Student: How does a nanobody grip a surface that mixes charged side chains, small hydrophobic patches and exposed loop backbone? The target is bacterial serine acetyltransferase.

Target sequence: MVFKRFNEDIDAFMARDPAARSRIEIVLCYPGFQAIVVFRVARFLWRRRMFLLARMVSHLGRLATGIEIHPGATVGRRLVIDHGTGVVIGETAEIGNDVTLYQGVTLGGISPSVDSRAQVAVKRHPTLQAGVIIGSGAQILGPIVIGEGARVGANSVVTRDVAAGVTAVGIPAHVVAPRDRDVVERFSAYGTLAGGCPDPMQATIDVLTAQVMALTQRLDAMQARTDGRSDPASPPSDGTDGGAETHIEGAKQADGEGLRH

Starting nanobody: QVQLQESGGGLVQAGGSLRLSCAASRSIDDFHWMNWYRQPPGMQRELVATITRDDRTYYADSVKGRFTISRDRARNTVYLQMNSLKPEDTGVYYCNAKEFDDDLGDYDDYWGQGTQVTVSS

Predicted structure:
């Protein structure tokens, strides 16, 4: 039982790190694996109600690896902590099977209210469902759920639930695209999509830029008519004002600019 | 060994409602998470809703605001209330329970047999 779990965790590191050369290298040179082993010892003590000793073992693990896993956390099998330095996993965190965490990831709580009777023992740290990948430096905060197979981009700040199979990025994090099998296989180190992921902020900027350009063209045309004799040399290259009088409702729903009120 | 039995599926018109039930053979307090999954025709199974041991809930974006997961500890039953149903909600709905085995450091999955939900336009 213990040896089987030990071997499963080594196999998970071998499978998810192409630089790994041997099983002994994982045991001796991979702080993510070492931190998990120390956590399992600390968790055993924690279950036996030896809370101080469990915390002392956990702190020694943190000193040796730079990785802090609270012994109260619930951690499934085949967790891989890649690179690992600066990972912090809080007391009420729940981690499903086959999760991958990169360096600097925080599974942290939100401070309880300051009322005199607040229950600090409640669930206040994240839940990561099976197969979740959390990119380097991401901050996952509060008793939120990161759904099965979801991906969180590097350095994101996540304070809301993330649906299964989707990718969330940014500060604050927002959904980029639904996950599918082909996209999941291209997920790169540090929690970024291989082959590029569209930047939602840039997409928003592009839309707003187009709107500003269109309005500017309309203002220029109005000023030319006010300043006297000018004929447009050509139709506006990007104008939606004149075309809107046709009132055709076959357009994409994403822009939401139907002509009717 | 755990048995999960789904019921409540059927044919319904778009805009209608159904309530799915999942009866467990054991106390549902033993499970860390209970979930509803669905498999649309010709597509892969997808997570629809989750209820945690402390009654926190979360939903797929496609169903948020329309579906509600809940449970009855006395009956060892988890429910999925599905309102404002759309044809794209058609599929086989599966109940799933995840139990943490602290001795193994592992989450075990238990699945029901599935119940068909068909939403006609």
């Amino acid at each position: 039982m213990v040896f089987k779990r030990f071997n499963e965790d080594i196999d998970a590191f071998m499978a998810r790190d192409p630089a790994a050369r041997s099983r002994i290298e994982i045991v001796l040179c991979y702080p993510g694996f070492q931190a998990i082993v120390v956590f399992r010892v600390a968790r055993f003590l924690w279950r036996r109600r030896m809370f101080l000793l469990a915390r002392m073992v956990s702190h020694l693990g943190r000193l040796a690896t730079g990785i802090e896993i609270h012994p109260g956390a619930t951690v499934g099998r085949r967790l891989v902590i890649d690179h690992g330095t600066g990972v912090v996993i809080g007391e009420t965190a729940e981690i499903g099977n086959d999760v991958t965490l990169y360096q600097g990831v925080t599974l942290g709580g939100i401070s309880p209210s300051v009322d005199s009777r607040a229950q600090v023992a409640v669930k206040r740290h994240p839940t990561l469902q099976a197969g979740v990948i959390i990119g380097s430096g991401a901050q996952i905060l509060g008793p939120i759920v990161i759904g099965e197979g979801a991906r969180v981009g590097a350095n994101s700040v996540v304070t809301r639930d993330v649906a299964a199979g989707v990718t969330a990025v940014g500060i604050p994090a927002h959904v980029v695209a639904p996950r599918d099998r082909d996209v999941v296989e291209r997920f790169s180190a540090y929690g970024t999509l291989a082959g590029g992921c569209p930047d939602p902020m840039q997409a928003t900027i592009d839309v707003l830029t187009a709107q500003v350009m269109a309005l500017t063209q309309r203002l220029d045309a109005m000023q030319a008519r006010t300043d006297g004799r000018s004929d447009p040399a050509s139709p506006p290259s990007d104008g939606t004002d004149g075309g809107a009088e046709t009132h055709i409702e076959g357009a994409k729903q994403a822009d939401g600019e139907g002509l009717r009120h | 060994q755990v048995q999960l039995q789904e019921s409540g599926g059927g044919l319904v018109q778009a805009g209608g409602s159904l309530r799915l039930s999942c009866a467990a053979s054991r106390s549902i307090d033993d499970f860390h998470w209970m979930n509803w999954y669905r498999q649309p025709p010709g597509m892969q199974r997808e997570l629809v809703a989750t209820i945690t041991r402390d009654d926190r809930t979360y939903y797929a974006d496609s169903v948020k605001g329309r579906f509600t997961i809940s449970r009855d500890r006395a009956r060892n039953t988890v429910y999925l209330q599905m309102n404002s149903l759309k044809p794209e909600d058609t599929g086989v709905y599966y109940c799933n329970a995840k139990e943490f085995d602290d001795d193994l450091g592992d989450y075990d999955d238990y699945w029901g047999q599935g119940t068909q939900v068909t939403v006609s336009s």

Tutor: Burying polar groups costs them their water, so they need suitable partners. Every structure and binding effect here is computed, not measured. With each chain numbered sequentially, the binder's CDR3 loop lies against target Arg5, Arg43, Arg47, Arg77 and Ile95, while CDR2 lies near target Val145.

Student: Each candidate mutates the incumbent, the best design so far. How does D103Y+Y107V alter the interaction?

Tutor: It is predicted to be greatly diminished, with no reliable pose. Binder Asp103 forms a salt bridge with target Arg47, while binder Tyr107 covers Gly76 and Ile95 to Asn97, hydrogen-bonding to the Ile95 backbone. Losing either the charge or the ring could be responsible.

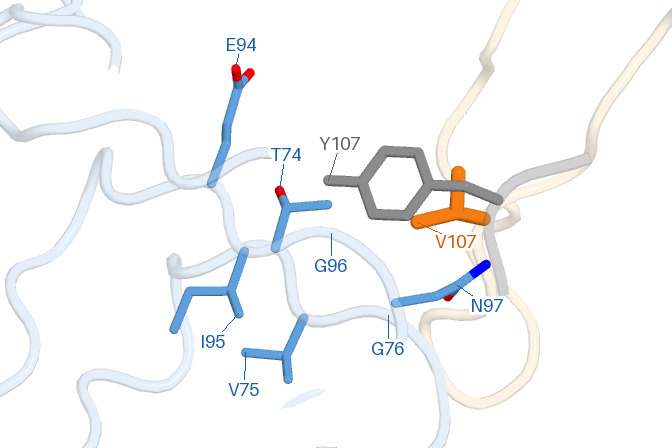
Y107V near target Gly76, Ile95 and Asn97, with the old side chain gray, the new one orange and target residues blue. Here and below, any dashes link polar atoms that lie close in one sampled model; the discussion ignores those that don't recur across predictions.

Student: Would R56T+G105L+D106V help or hurt?

Tutor: Hurt badly, in the prediction, and the pose becomes uncertain. In the incumbent, Arg56 hydrogen-bonds to the target's Pro143 backbone, Gly105 pairs backbones with Arg77, and Asp106 hydrogen-bonds to Asn97. Greasy side chains may suit the polar surroundings of CDR3 poorly, but the effects cannot be separated.

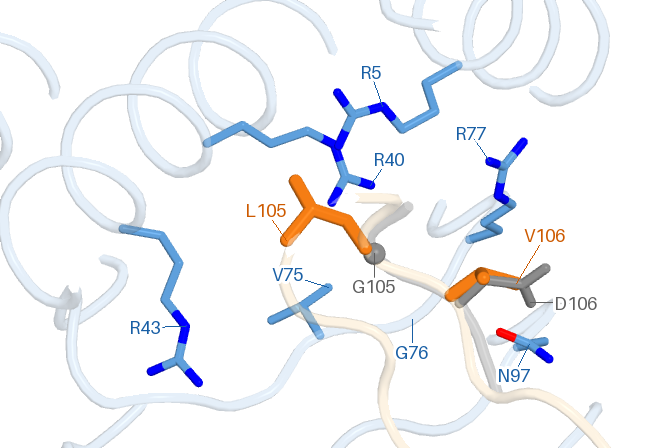
G105L and D106V beside target Arg5, Arg40, Arg77 and Asn97.

Student: Does D106Y alone reduce affinity?

Tutor: Yes, predicted affinity falls sharply, and no convincing pose emerges. Binder Asp106 rests against target Arg77 while bonding to Asn97. I infer that a compact carboxylate fits there in a way a bulky, neutral ring cannot.

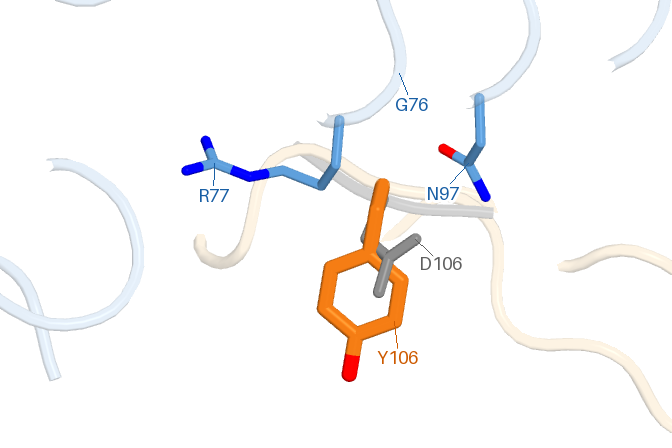
D106Y with target Gly76, Arg77 and Asn97.

Student: Summarise the consequence of Y58K+D106W.

Tutor: Much reduced binding is predicted, without a dependable pose. Binder Tyr58 lies against target Val145, Gly147 and Asp161, and lysine removes its ring. But another aromatic at 106 might explain the loss by itself, so we learn little about 58.

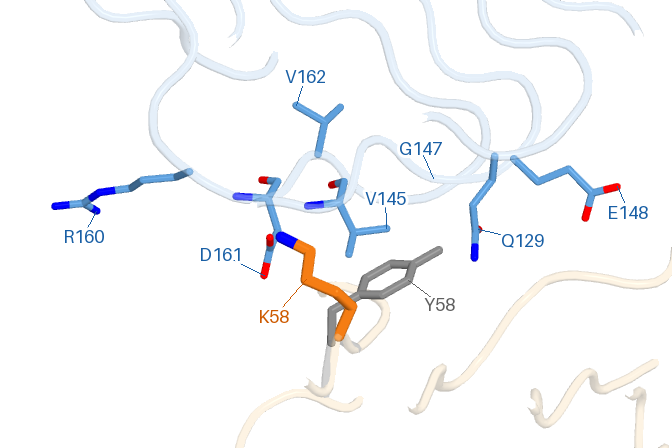
Y58K, laid onto the earlier design's pose, near target Val145, Gly147 and Asp161.

Student: What does T50K+F100W+Y107L do to the interaction?

Tutor: It weakens greatly in the model, leaving the placement unresolved. Binder Thr50 hydrogen-bonds to target Gln129, and binder Phe100 sits on Thr74 and Val75. Larger replacements might crowd both spots, while leucine lacks the flat face of Tyr107.

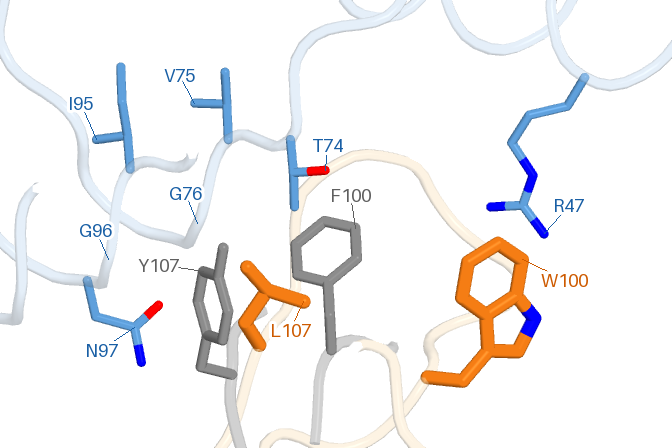
Y107L and F100W near target Thr74, Val75, Ile95 and Asn97.

Student: Is Y58H+D102W a help or a hindrance?

Tutor: A severe predicted hindrance, again without a trustworthy pose. Binder Asp102 pairs with target Arg43 and Arg47, which tryptophan cannot neutralise. That is a plausible cause, though the smaller ring at 58 may contribute.

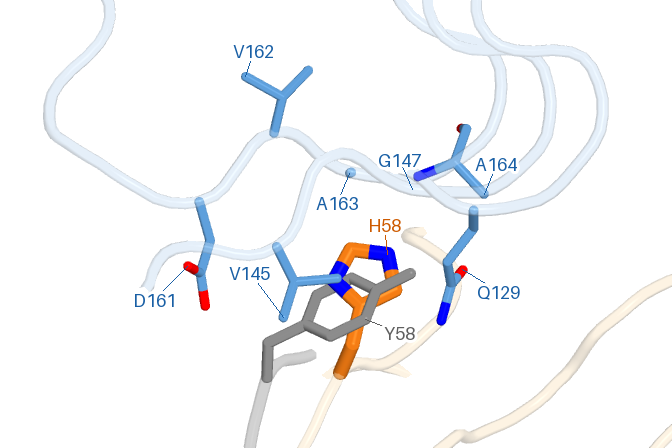
Y58H beside target Val145, Asp161 and Ala163.

Student: Does L104E+Y107W lower affinity?

Tutor: No, computed affinity rises, and this becomes the incumbent. Binder Leu104 touched target Met1; Glu104 instead forms a salt bridge with Arg77 and keeps the backbone bond to Arg5. Binder Trp107 retains the Ile95 backbone bond and spreads onto Thr74 and Glu94. Charge pairing, the broader ring, or both apparently outweigh losing Gly105's backbone pairing with Arg77.

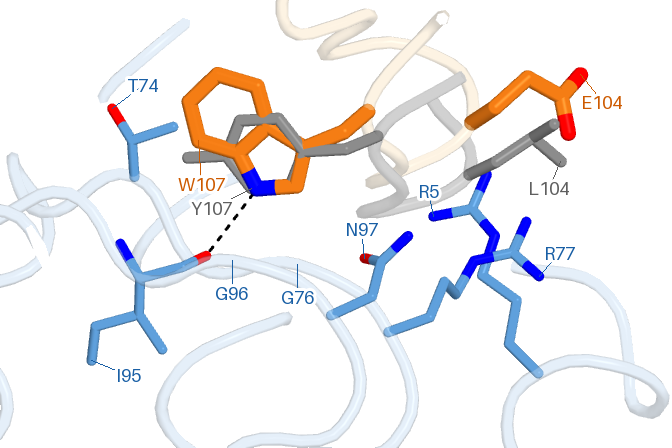
Y107W and L104E with target Arg5, Thr74, Arg77 and Ile95.

Student: How would you sum up N35D+D103R+D106W?

Tutor: Far weaker predicted binding, with no settled pose. Binder Asn35 only grazes target Gln129. The other mutations seem likelier causes: Arg103 puts positive charge where aspartate paired with target Arg47, and Trp106 removes the carboxylate bonded to Asn97.

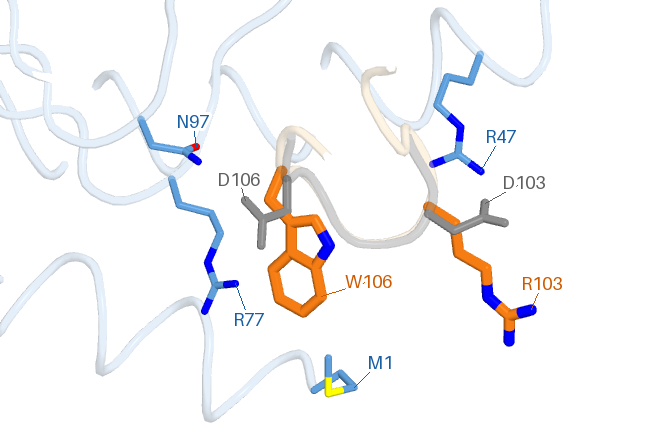
D106W and D103R near target Arg47, Arg77 and Asn97.

Student: How does Y58F+D102E+G105E change the interaction?

Tutor: The model has it enhanced, and all these mutations carry forward. Binder Glu105 forms salt bridges with target Arg5, Arg40 and Arg77, which glycine could not, while binder Glu104 switches its pairing from Arg77 to Arg5. Glu102 preserves the links to Arg43 and Arg47. Phe58 stays on target Val145 and Asp161 but loses the hydrogen bond tyrosine had been making to Ala164's backbone. The added charge is an attractive explanation, though it is not isolated.

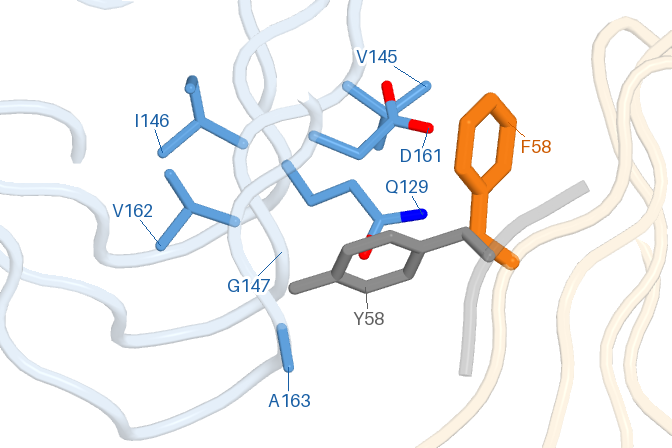
Y58F beside target Val145, Asp161 and Ala163.

Student: Would W33K+T50Y+E104F help or hurt?

Tutor: It is expected to hurt considerably. Binder Trp33 lay on target Thr127, whereas lysine merely brushes Gln129, and Tyr50 makes only glancing contacts. Phe104 gives up the salt bridge to target Arg5. Binder Leu47 and Phe58 also slip off Ala164 and Val145, suggesting a wider disturbance.

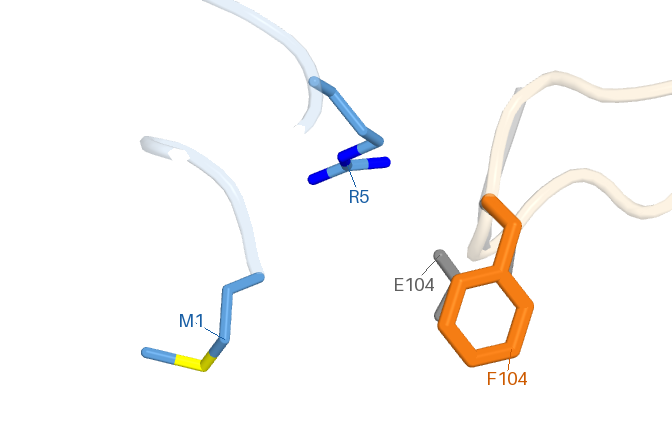
E104F with target Met1 and Arg5.

Student: Does F58D+D103E cost any affinity?

Tutor: Yes, predicted affinity decreases. Binder Asp58 touches target Ala163 but abandons Val145 and Asp161, perhaps repelled by the latter's like charge. Glu103 keeps the backbone bond to target Arg5, so the contacts point toward 58 without clearing 103.

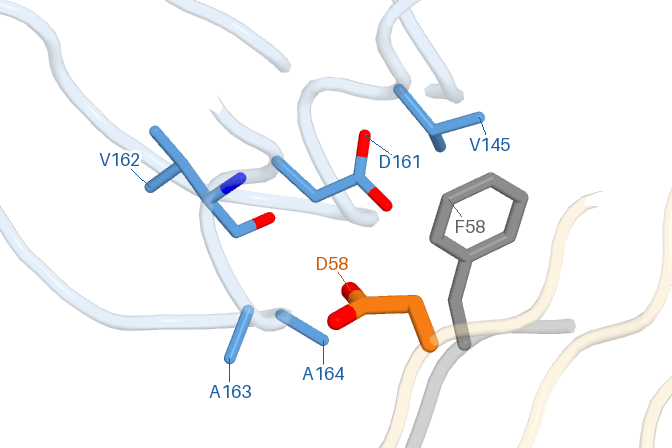
F58D near target Val145, Asp161 and Ala163.

Student: Summarise the effect of E102S+E105K+D106S.

Tutor: Sharply reduced binding in the model. Ser102 loses the salt bridges to target Arg43 and Arg47, Lys105 loses those to Arg5, Arg40 and Arg77, and Ser106 drops the bond to Asn97. Binder Glu104 regains Arg77, but that seems poor compensation for stripping negative charge from a loop facing arginines.

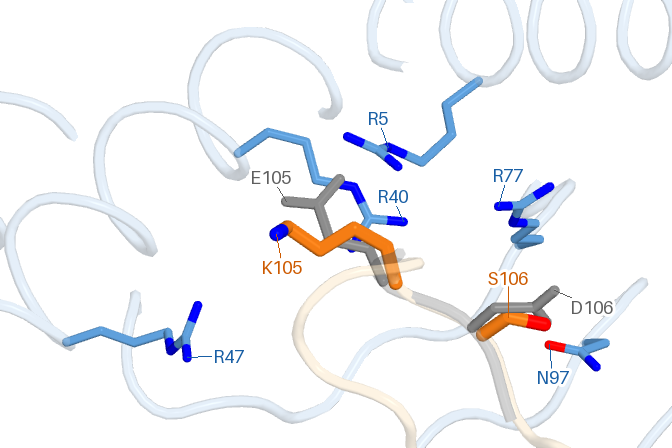
E105K and D106S among target Arg5, Arg40, Arg77 and Asn97.

Student: How does F58N alter the interaction?

Tutor: It is predicted to strengthen, giving a new incumbent. Binder Asn58 keeps contact with target Val145 and hydrogen-bonds to the Val162 backbone. Elsewhere, binder Trp33 gains a hydrogen bond to Glu94 and contact with Gln129, and binder Tyr37 settles against Glu148. This lone mutation shows that 58 needs no ring. A neutral amide probably satisfies exposed backbone without the repulsion aspartate would face.

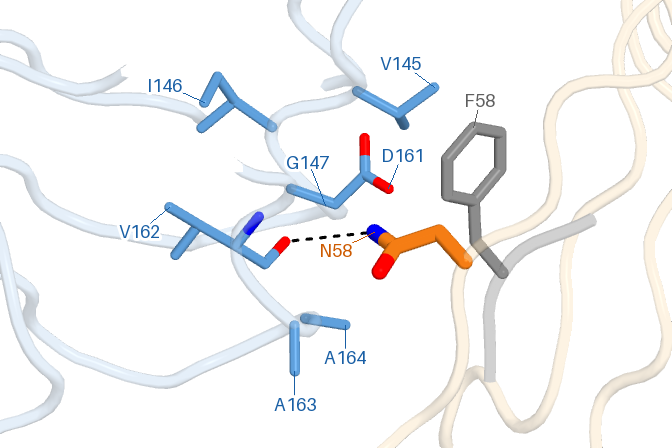
F58N with target Val145, Asp161 and Val162.

Student: Does T50N+Y59E+F100L help or hurt?

Tutor: It hurts a great deal, by the prediction. Asn50 loses threonine's hydrogen bond to target Gln129, and Leu100 keeps Thr74 but not Val75. Binder Tyr59 hardly met Ala163, and glutamate finds no lasting partner. Binder Trp33 and Tyr37 also lose their bonds to Glu94 and Glu148, so the fit may loosen beyond the mutated sites.

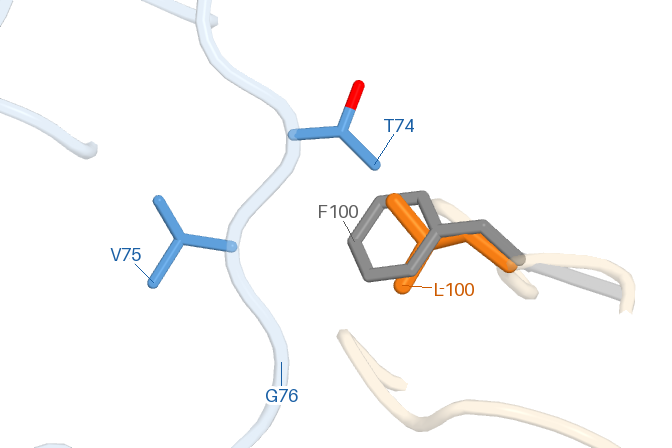
F100L beside target Thr74, Val75 and Gly76.

Student: Is affinity reduced by N35Y+E102V+E105V?

Tutor: Yes, modelled affinity drops steeply. Binder Tyr35 gains a hydrogen bond to target Glu148, but Thr50 loses its bond to Gln129 and Asn58 leaves Val145. The valines touch target Arg47 and Arg5 without the glutamates' salt bridges, suggesting that touching these arginines is no substitute for pairing their charge.

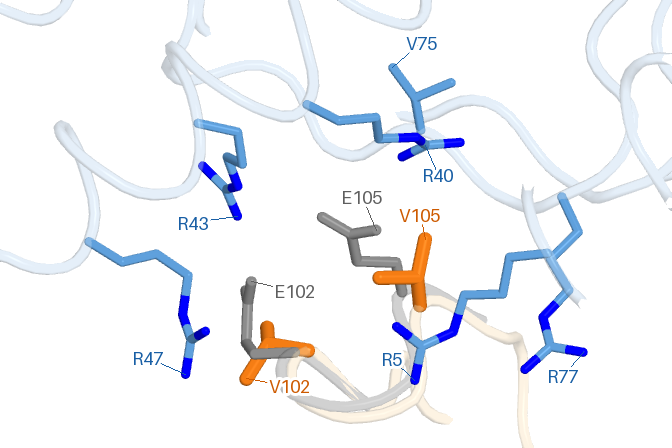
E105V and E102V facing target Arg5, Arg40, Arg43 and Arg47.

Student: What is the binding consequence of D54A+R56L+W107F?

Tutor: Predicted binding is essentially unaltered, so the incumbent stays. Ala54 still touches target Lys123. Leu56 keeps contact with Pro143 and Val145 but loses arginine's backbone bond and its salt bridge to Asp161. Phe107 covers much the same patch as tryptophan, without the Ile95 hydrogen bond. Binder Glu105 loses its pairing with Arg77, while Asn58 and Glu104 gain hydrogen bonds. Those gains may offset the losses, but the contacts do not settle it.

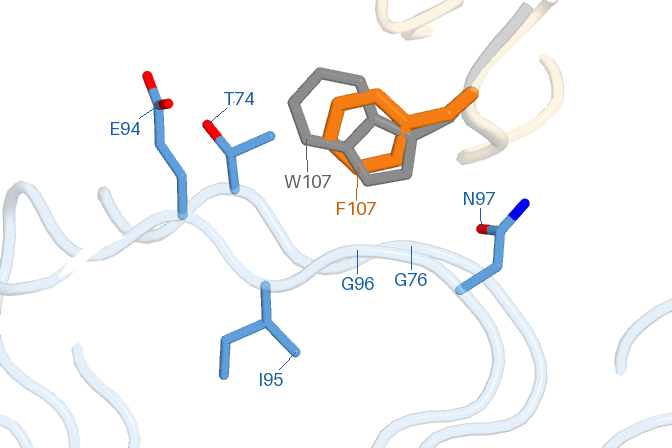
W107F over target Thr74, Gly76, Ile95 and Asn97.

Student: Which design comes out best overall?

Tutor: The F58N candidate, which differs from the start by Y58N+D102E+L104E+G105E+Y107W. It has a confidently modelled interface and far better predicted binding than the starting nanobody.

Final sequence: QVQLQESGGGLVQAGGSLRLSCAASRSIDDFHWMNWYRQPPGMQRELVATITRDDRTNYADSVKGRFTISRDRARNTVYLQMNSLKPEDTGVYYCNAKEFDEDEEDWDDYWGQGTQVTVSS

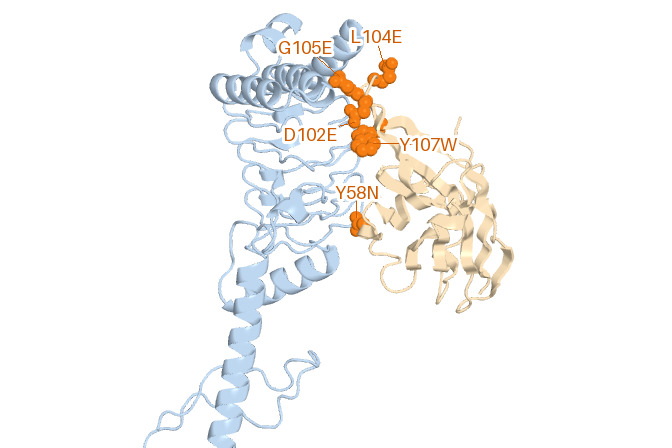
The whole final complex, with the target pale blue, the binder pale orange and side chains that differ from the start as orange spheres.

Student: So what does this target want from a binder?

Tutor: The predictions favor an acidic CDR3 against the target's arginines: an acid at 102 for Arg43 and Arg47, Asp103 for Arg47, Glu105 for Arg5, Arg40 and Arg77, and Asp106 beside Arg77 and Asn97. Glu104 accompanies a gain, though its contacts vary.

They also favor aromatic faces, with Phe100 on target Thr74 and Val75, and a ring at 107 over Ile95 to Asn97. The best design uses tryptophan there, though phenylalanine appears tolerated. At 58, a small neutral amide suits the backbone near target Val162. Binder Trp33, Tyr37 and Thr50 supply hydrogen bonds to Glu94, Glu148 and Gln129, while 54 and 56 look more flexible.

The predictions argue against replacing the CDR3 acids with hydrophobic or positive residues, using aliphatic side chains at 107, or placing an acid at 58. Most of that evidence comes from combined mutations; the cleanest lessons are to favor asparagine over phenylalanine at 58 and to avoid trading Asp106 for tyrosine.